# Nanobody variants against bacterial ribosomal protein uS11

The target was the bacterial small ribosomal subunit protein uS11.

Target sequence: MTDKAQKSKLGKVYISASFNNTLVTVTNDKGDAISWGSSGSVGFKGTRKSTPFAATTAVEKVIKKAKENGVEEVEIYVKGPGPGRDAALRAIRASGVRISQIADVTPMPHNGPRPKKKRRV

Starting nanobody (numbered sequentially, not by an antibody scheme): QWQLVESGGGLVQAGGSLRLSCTASGFTFSRALMGWYRQTAGNEREWVAFISANGDTEYADSVKGRFTISRDNAKNTVYLQMNSLKPEDTAVYYCAAIVIRNGVLNQYWGQGTPVTVSS

Backbone model:
Amino acid sequence: MTDKAQKSKLGKVYISASFNNTLVTVTNDKGDAISWGSSGSVGFKGTRKSTPFAATTAVEKVIKKAKENGVEEVEIYVKGPGPGRDAALRAIRASGVRISQIADVTPMPHNGPRPKKKRRV
Amino acid sequence: QWQLVESGGGLVQAGGSLRLSCTASGFTFSRALMGWYRQTAGNEREWVAFISANGDTEYADSVKGRFTISRDNAKNTVYLQMNSLKPEDTAVYYCAAIVIRNGVLNQYWGQGTPVTVSS
């Protein structure tokens, strides 16, 4: 960034909480990525990468950098049912940024809640 | 349809250098988070470095001071300059892209380029 310290106040937080890892990315309102973190990038290995504590640590790092770039309010897009999902959301709430939206963007499973009618394919 | 193609791997003696390249297509490279991971036999992929769209970098502690990640948005290419290589750097190195499409965070992987550091 070559601009002055004033940055977009609105950010977008994307969370991917898989069984094995929690991945967190923050963008500004233009879609440019500001910060990234995962359970692995903060030093957890093996099964500890999927723990709530590892997810919390990753989010704290990512949100700290976002706040340094002027973010005060976030929309959150969360994918996946992994064990770090709720911990990540709680860590964002605890950070002091305002949360204007939380959207679950988990892809629907094949043959989800409304199965396709029997037809030739 | 996205694609990540790594190159530059090979055999090198300890203390030597290699430069890996990864050329991307099928997504907006200038907005993507780009990174490198590596994997040794019997282990999970290990994060090595990332570079954000605006050029900010981060490194795993095991490679700080020896590896440098950079990007050339005009060529849709990310690089990993690896100096002072050690036998423990032997791995298959994977290019990764973190791309947001329709509000969904996706991580794309290349096929990998093997690096062997002999003692």

All structures and binding effects here were predicted by a model, so experiments might show something different.

## Mutant 1: L to N at position 105

The binder's L105, in CDR3, rested against target residues Y14, S16 and L23, and its backbone hydrogen-bonded to target K79. With asparagine in its place, computed binding went up sharply.

N105 hydrogen-bonded to the target's backbone at Y14 and L23, and also to target S16 and T25. These strands offered backbone groups and hydroxyls that a leucine side chain cannot pair with, so a short amide probably suited them better. Elsewhere, binder R31 and E44 gained hydrogen bonds to the backbones of target A33 and G46, respectively. This mutant became the current lead.

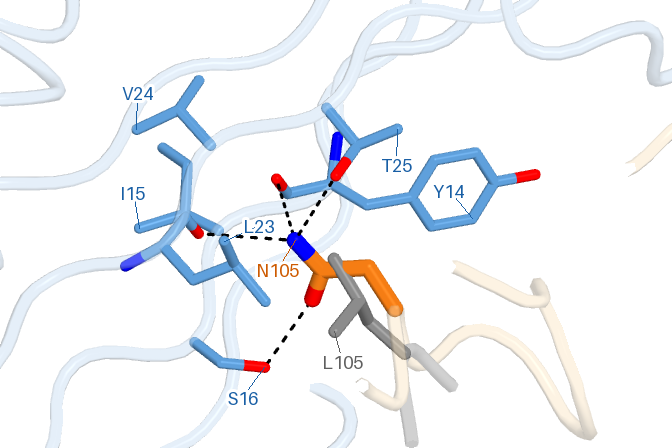
L to N at position 105, with the old side chain in gray, the new one in orange, and target residues including Y14, S16, L23 and T25 in blue. In every panel, a dashed line is a polar contact in that particular model; the discussion ignores those that don't recur across predictions.

## Mutant 2: I to D at position 100

In the current lead, I100 of CDR3 lay across the target's Y14, T25 and T27. The mutant carrying aspartate there ranked far worse.

No reliable bound structure emerged. A likely explanation is that the swap removed nonpolar cover from the tyrosine ring and threonines, while placing a charge where shedding water would be costly.

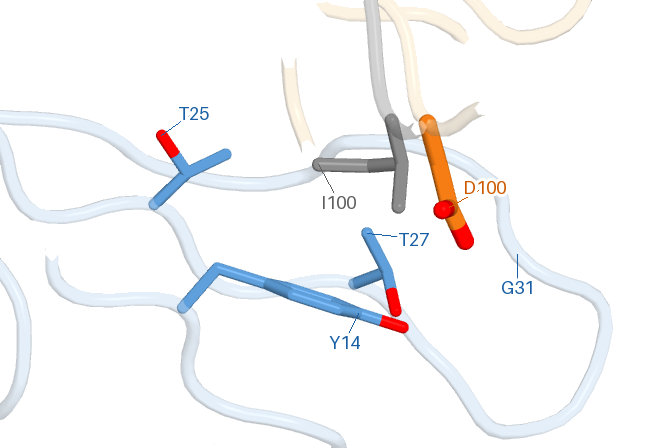
I to D at position 100, overlaid on the earlier design's pose beside target Y14, T25 and T27.

## Mutant 3: R to K at position 31 and N to P at position 105

The binder's R31, in CDR1, formed a salt bridge with target D32 and hydrogen bonds to the target backbone at K30 and A33, while binder N105 held its polar network on the strands. When they became lysine and proline, respectively, computed binding fell steeply.

The complex could not be modelled with confidence. Lysine kept the charge but not arginine's broad hydrogen-bonding group, and proline had no side-chain amide, so either swap could have contributed.

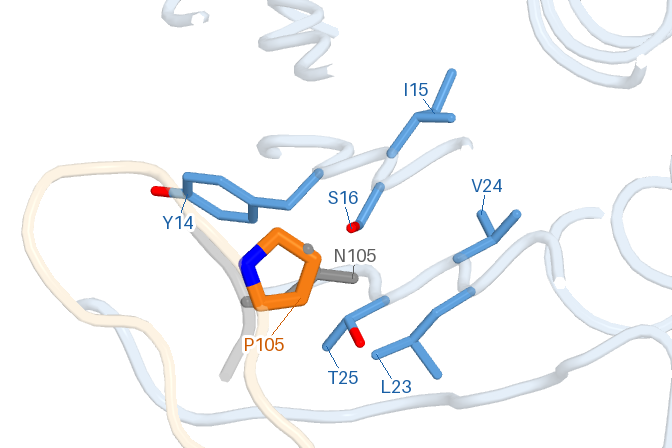
N to P at position 105, shown with target Y14, S16, L23 and T25.

## Mutant 4: N to V at position 105

Valine replaced the binder asparagine that had hydrogen-bonded to target Y14, S16, L23 and T25. This mutant ranked far below the current lead.

Its placement on the target was too uncertain to read contacts from. Valine's side chain cannot form hydrogen bonds, and its branch close to the backbone may also have fitted poorly against the strands.

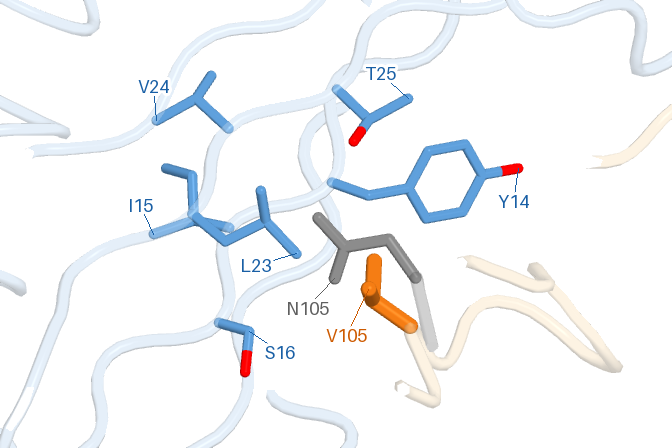
N to V at position 105, near the target's Y14 to S16 and L23 to T25.

## Mutant 5: N to Q at position 105

This swap added one carbon to the amide side chain that bridged target Y14, S16, L23 and T25. Computed binding went down.

Q105 still hydrogen-bonded to target S16, T25 and the L23 backbone, and its own backbone reached target K79. However, the bond to the target's Y14 backbone disappeared, and binder I100 lost touch with target T25 and T27. The chemistry seemed suitable, but the extra length may have nudged CDR3 out of position.

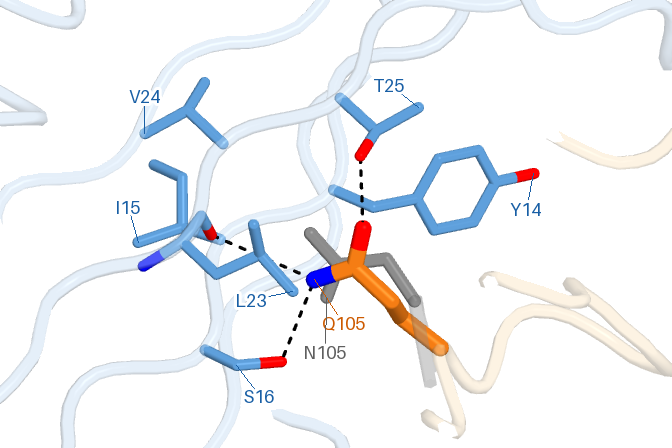
N to Q at position 105, with target Y14, S16, L23 and T25 around it.

## Mutant 6: V to I at position 104 and N to Q at position 105

Glutamine again replaced the strand-binding N105, this time alongside isoleucine at binder V104, which had leaned on target K79. The pair ranked worse than the current lead.

I104 touched the target's V105 instead. Q105 kept all of asparagine's hydrogen-bond partners here, yet binder I100 again came away from target T25 and T27. Preserving the local bonds was apparently not enough, and isoleucine brought no evident rescue.

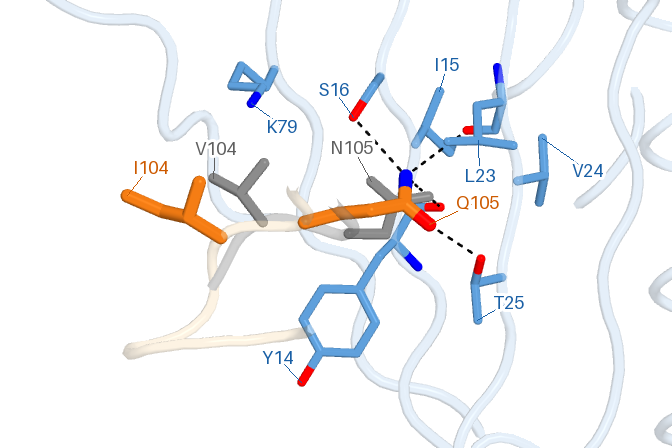
V to I at position 104 and N to Q at position 105, beside target Y14, S16, L23, T25 and K79.

## Mutant 7: R to D at position 31 and Q to I at position 107

Aspartate replaced binder R31, the partner of target D32, and isoleucine replaced Q107 of CDR3, which only grazed target L23. A large drop in computed binding followed.

The prediction gave no dependable pose. Repulsion between the new aspartate and target D32 was a plausible cause, although this mutant alone could not separate the swaps.

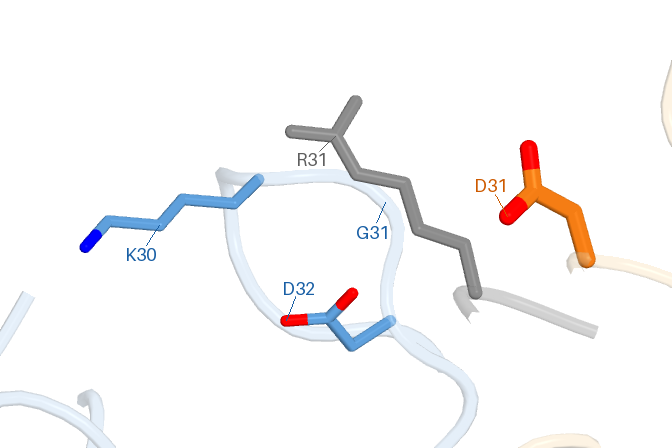
R to D at position 31, next to target K30, G31 and D32.

## Mutant 8: A to R at position 53 and N to D at position 54

In CDR2, A53 nestled against target D32 and A33, sharing a backbone hydrogen bond with the latter, while N54 brushed target I34 and N69. With arginine at 53 and aspartate at 54, the design ranked much worse.

No trustworthy complex was available to inspect. Arginine may have been too bulky where the backbones met, or aspartate may have been unwelcome near target I34 and the acidic D32.

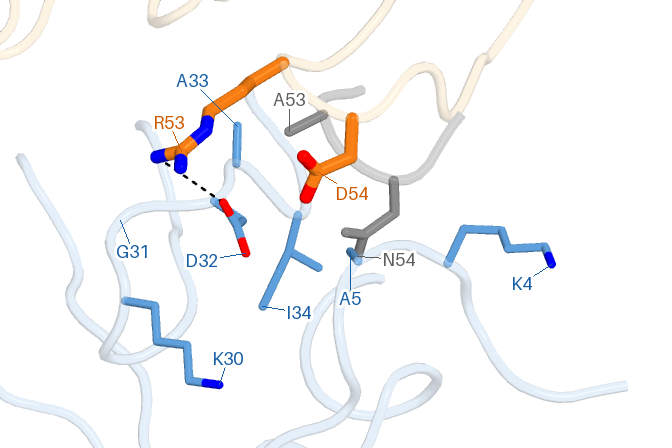
A to R at position 53 and N to D at position 54, with target K4, A5 and K30 to I34.

## Mutant 9: N to M at position 105

Flexible, nonpolar methionine took the place of the amide bonded to target Y14, S16, L23 and T25. Computed binding declined.

M105 made close contact with target Y14, I15, S16 and L23, and its backbone bonded to target K79. The side-chain hydrogen bonds were gone, as was the salt bridge from binder D56 to target K65. Nonpolar contact apparently could not fully replace the polar network.

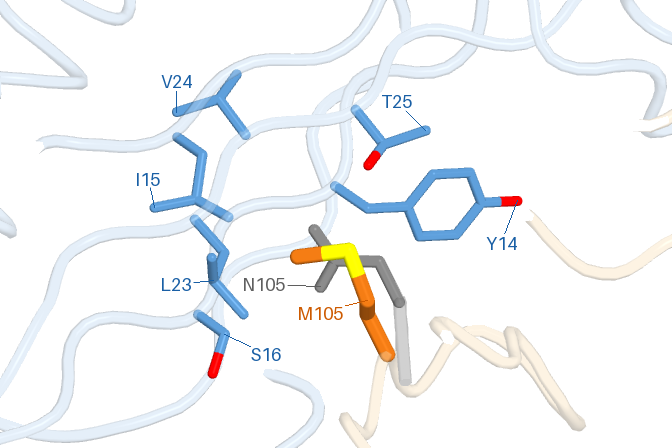
N to M at position 105, among target Y14, I15, S16, L23 and T25.

## Mutant 10: R to H at position 31

Binder R31, which engaged target D32 and the K30 backbone, became histidine. The result ranked worse than the current lead.

H31 still lay against target G31 and D32 and kept the backbone bond to target A33, but the salt bridge and the K30 bond were lost. Being shorter and mostly neutral, histidine probably filled the space without supplying arginine's reach or charge.

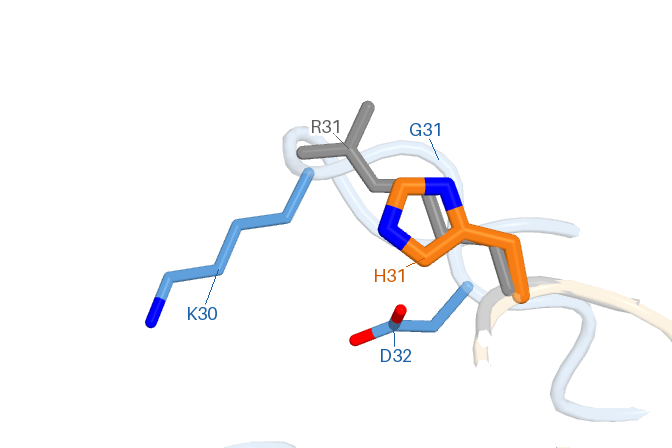
R to H at position 31, alongside the target's K30, G31 and D32.

## Mutant 11: I to M at position 98

I98 of CDR3 touched target T25 and W36. Swapping it for methionine left computed binding about the same.

M98 kept only the W36 contact. Binder N105 gained a backbone hydrogen bond to target S16, while losses included the salt bridge between binder D56 and target K65. These changes may have roughly cancelled, and the swap was not carried forward.

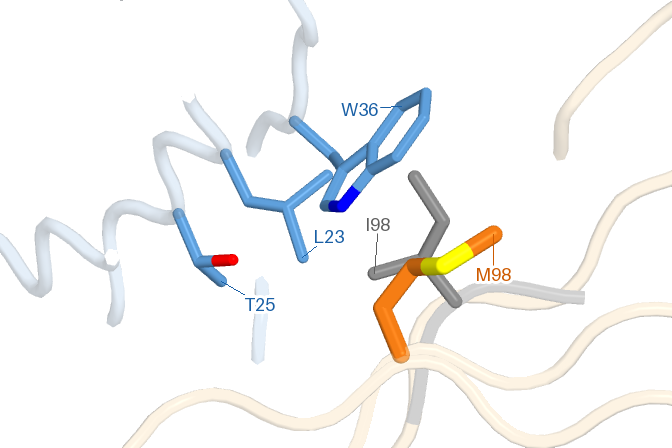
I to M at position 98, with target L23, T25 and W36.

## Mutant 12: R to D at position 31

Here the only swap reversed the charge of the CDR1 arginine paired with target D32. It ranked far worse.

The binder could not be placed confidently. This swap alone was thus enough for a loss like that of mutant 7, leaving the effect of isoleucine at 107 unknown. The order of arginine, then histidine, then aspartate fitted a preference for positive charge opposite target D32.

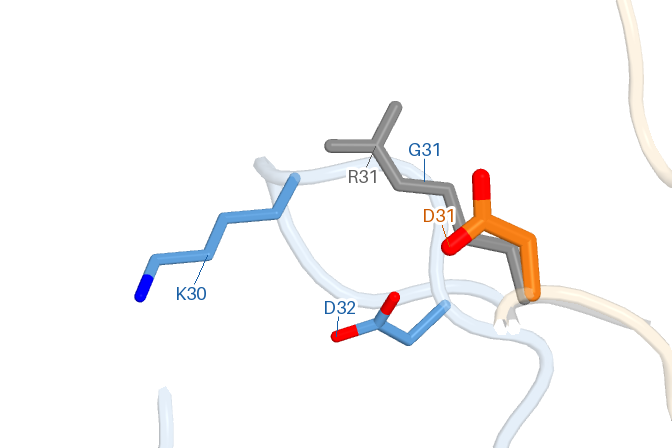
R to D at position 31, superimposed on the earlier design's pose near target K30, G31 and D32.

## Mutant 13: N to I at position 54 and G to R at position 103

Both binder residues had made only glancing contact: N54 of CDR2 with target I34 and N69, and G103 of CDR3 with target Y14, Y77 and V105. With isoleucine at 54 and arginine at 103, computed binding went up.

I54 settled against target I34, and R103 lay along target Y77 and V105. Binder N105 also gained backbone-mediated hydrogen bonds with target S16. Both new side chains plausibly covered underused surface, though neither could be credited separately. This mutant became the current lead, keeping N105.

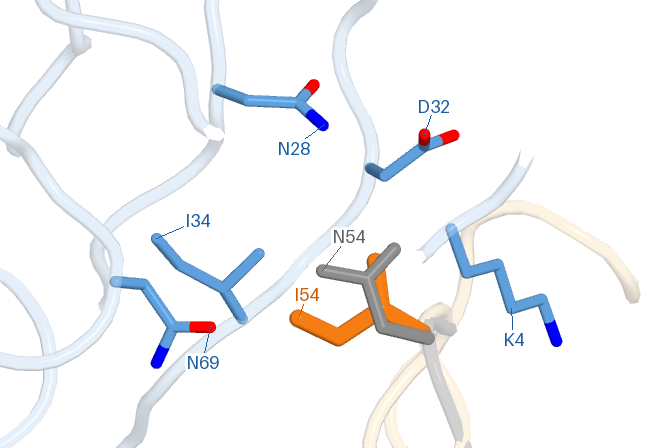
N to I at position 54, near target residues including D32, I34 and N69.

## Mutant 14: I to M at position 100

Methionine replaced the CDR3 isoleucine covering target Y14, T25 and T27. The mutant ranked better and took over as the current lead.

M100 touched the same residues, so its own contacts did not explain the gain. Its flexibility may have let the binder seat more comfortably: framework W47 picked up target W36 and S41, and binder L33 traded target S35 for A33.

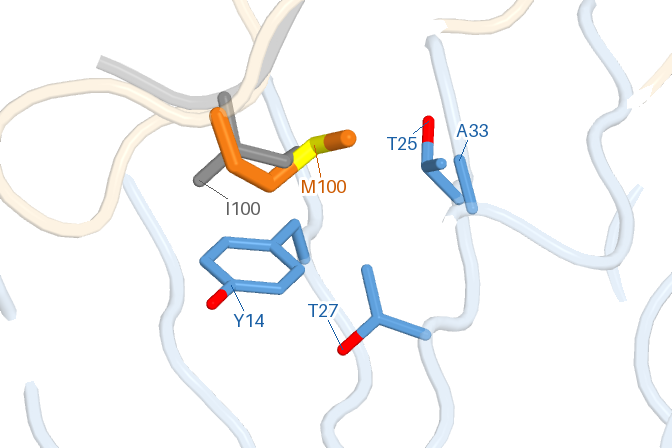
I to M at position 100, beside target Y14, T25, T27 and A33.

## Mutant 15: R to Y at position 103 and N to Q at position 105

Tyrosine replaced binder R103, which lay on target Y77 and V105, and glutamine replaced N105 at the target's strands. Relative to the current lead, computed binding went down.

Y103 kept target Y77 but lost V105. Q105 retained asparagine's hydrogen-bond partners, while binder D56 and E58 lost their polar links to target K65 and W36, respectively. Glutamine had already ranked worse by itself, so tyrosine's share remained unclear.

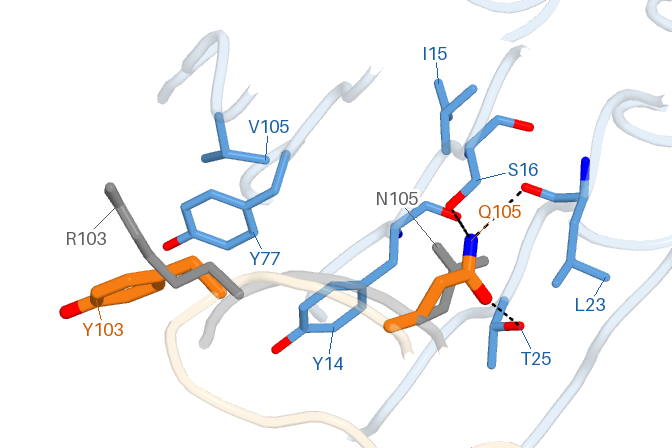
R to Y at position 103 and N to Q at position 105, with target Y14, S16, L23, T25, Y77 and V105.

## Mutant 16: N to Y at position 105

The small amide bonded to target Y14, S16, L23 and T25 gave way to an aromatic ring. This design ranked far worse than the current lead.

Y105 touched all those residues and hydrogen-bonded to target T25 and, through its backbone, K79. Asparagine's bonds to target S16 and the Y14 and L23 backbones were missing. The ring was probably too large and rigid to reproduce that geometry.

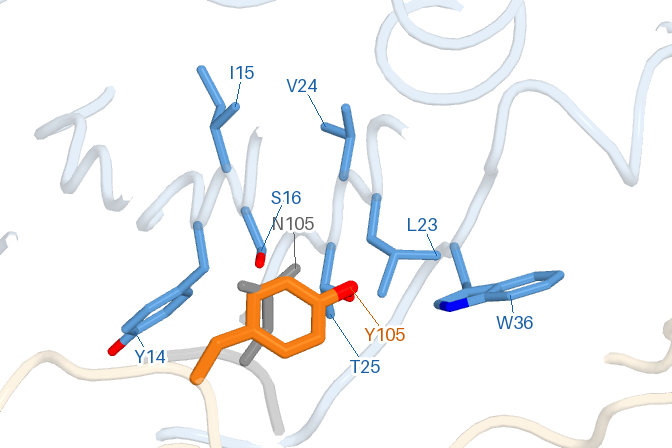
N to Y at position 105, amid target Y14, S16, L23, T25 and W36.

## Mutant 17: N to P at position 105

Proline, now as a lone swap, replaced the asparagine linking the target's Y14 and L23 strands. Computed binding dropped heavily.

P105 touched only target Y14 and S16 and made no hydrogen bonds, while binder R31 lost close contact with target G31 and D32. Proline probably both removed the polar network and constrained CDR3, which could also account for mutant 3 without implicating lysine.

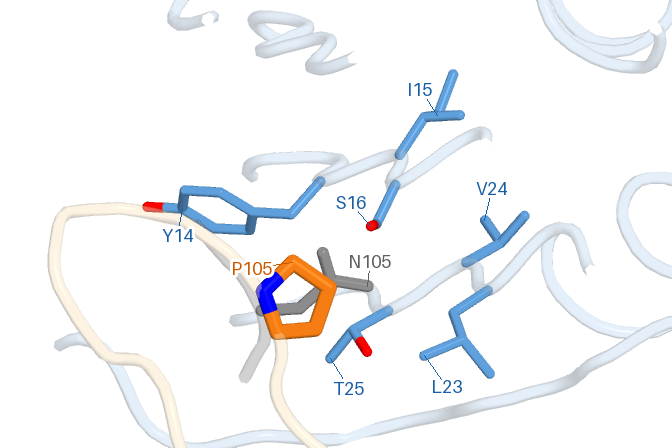
N to P at position 105, against target Y14, I15, S16, L23 and T25.

## The best-ranked design and what the predictions favored

Mutant 14 was the overall best and ranked far better than the start. It carried N to I at position 54, I to M at position 100, G to R at position 103 and L to N at position 105, and its interface was predicted with confidence.

Final sequence: QWQLVESGGGLVQAGGSLRLSCTASGFTFSRALMGWYRQTAGNEREWVAFISAIGDTEYADSVKGRFTISRDNAKNTVYLQMNSLKPEDTAVYYCAAIVMRNRVNNQYWGQGTPVTVSS

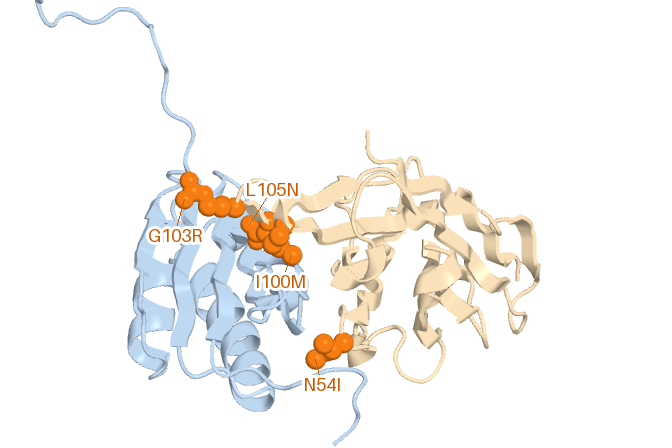
The whole final complex, with the target in pale blue, the binder in pale orange and side chains that differ from the start as orange spheres.

Most clearly, the predictions favored asparagine at binder position 105, a short amide able to bond with target S16, T25 and the neighboring strand backbones. Glutamine and methionine ranked worse there, and leucine, valine, tyrosine and proline far worse. Position 100 did best with a nonpolar side chain over target Y14, T25 and T27, with methionine ahead of isoleucine. Position 31 favored arginine opposite target D32.

Isoleucine at 54 and arginine at 103 were favored as a pair, and position 98 accepted isoleucine or methionine. In the final model, binder L33, W47 and F50 gathered around target W36, while binder E44, D56 and E58 paired with target K49, K65 and K61, respectively, though none of these positions was varied.

For predicted binding, the things to avoid were aspartate at 31 or 100, arginine at 53 combined with aspartate at 54, and any of the tested replacements for the short amide at 105.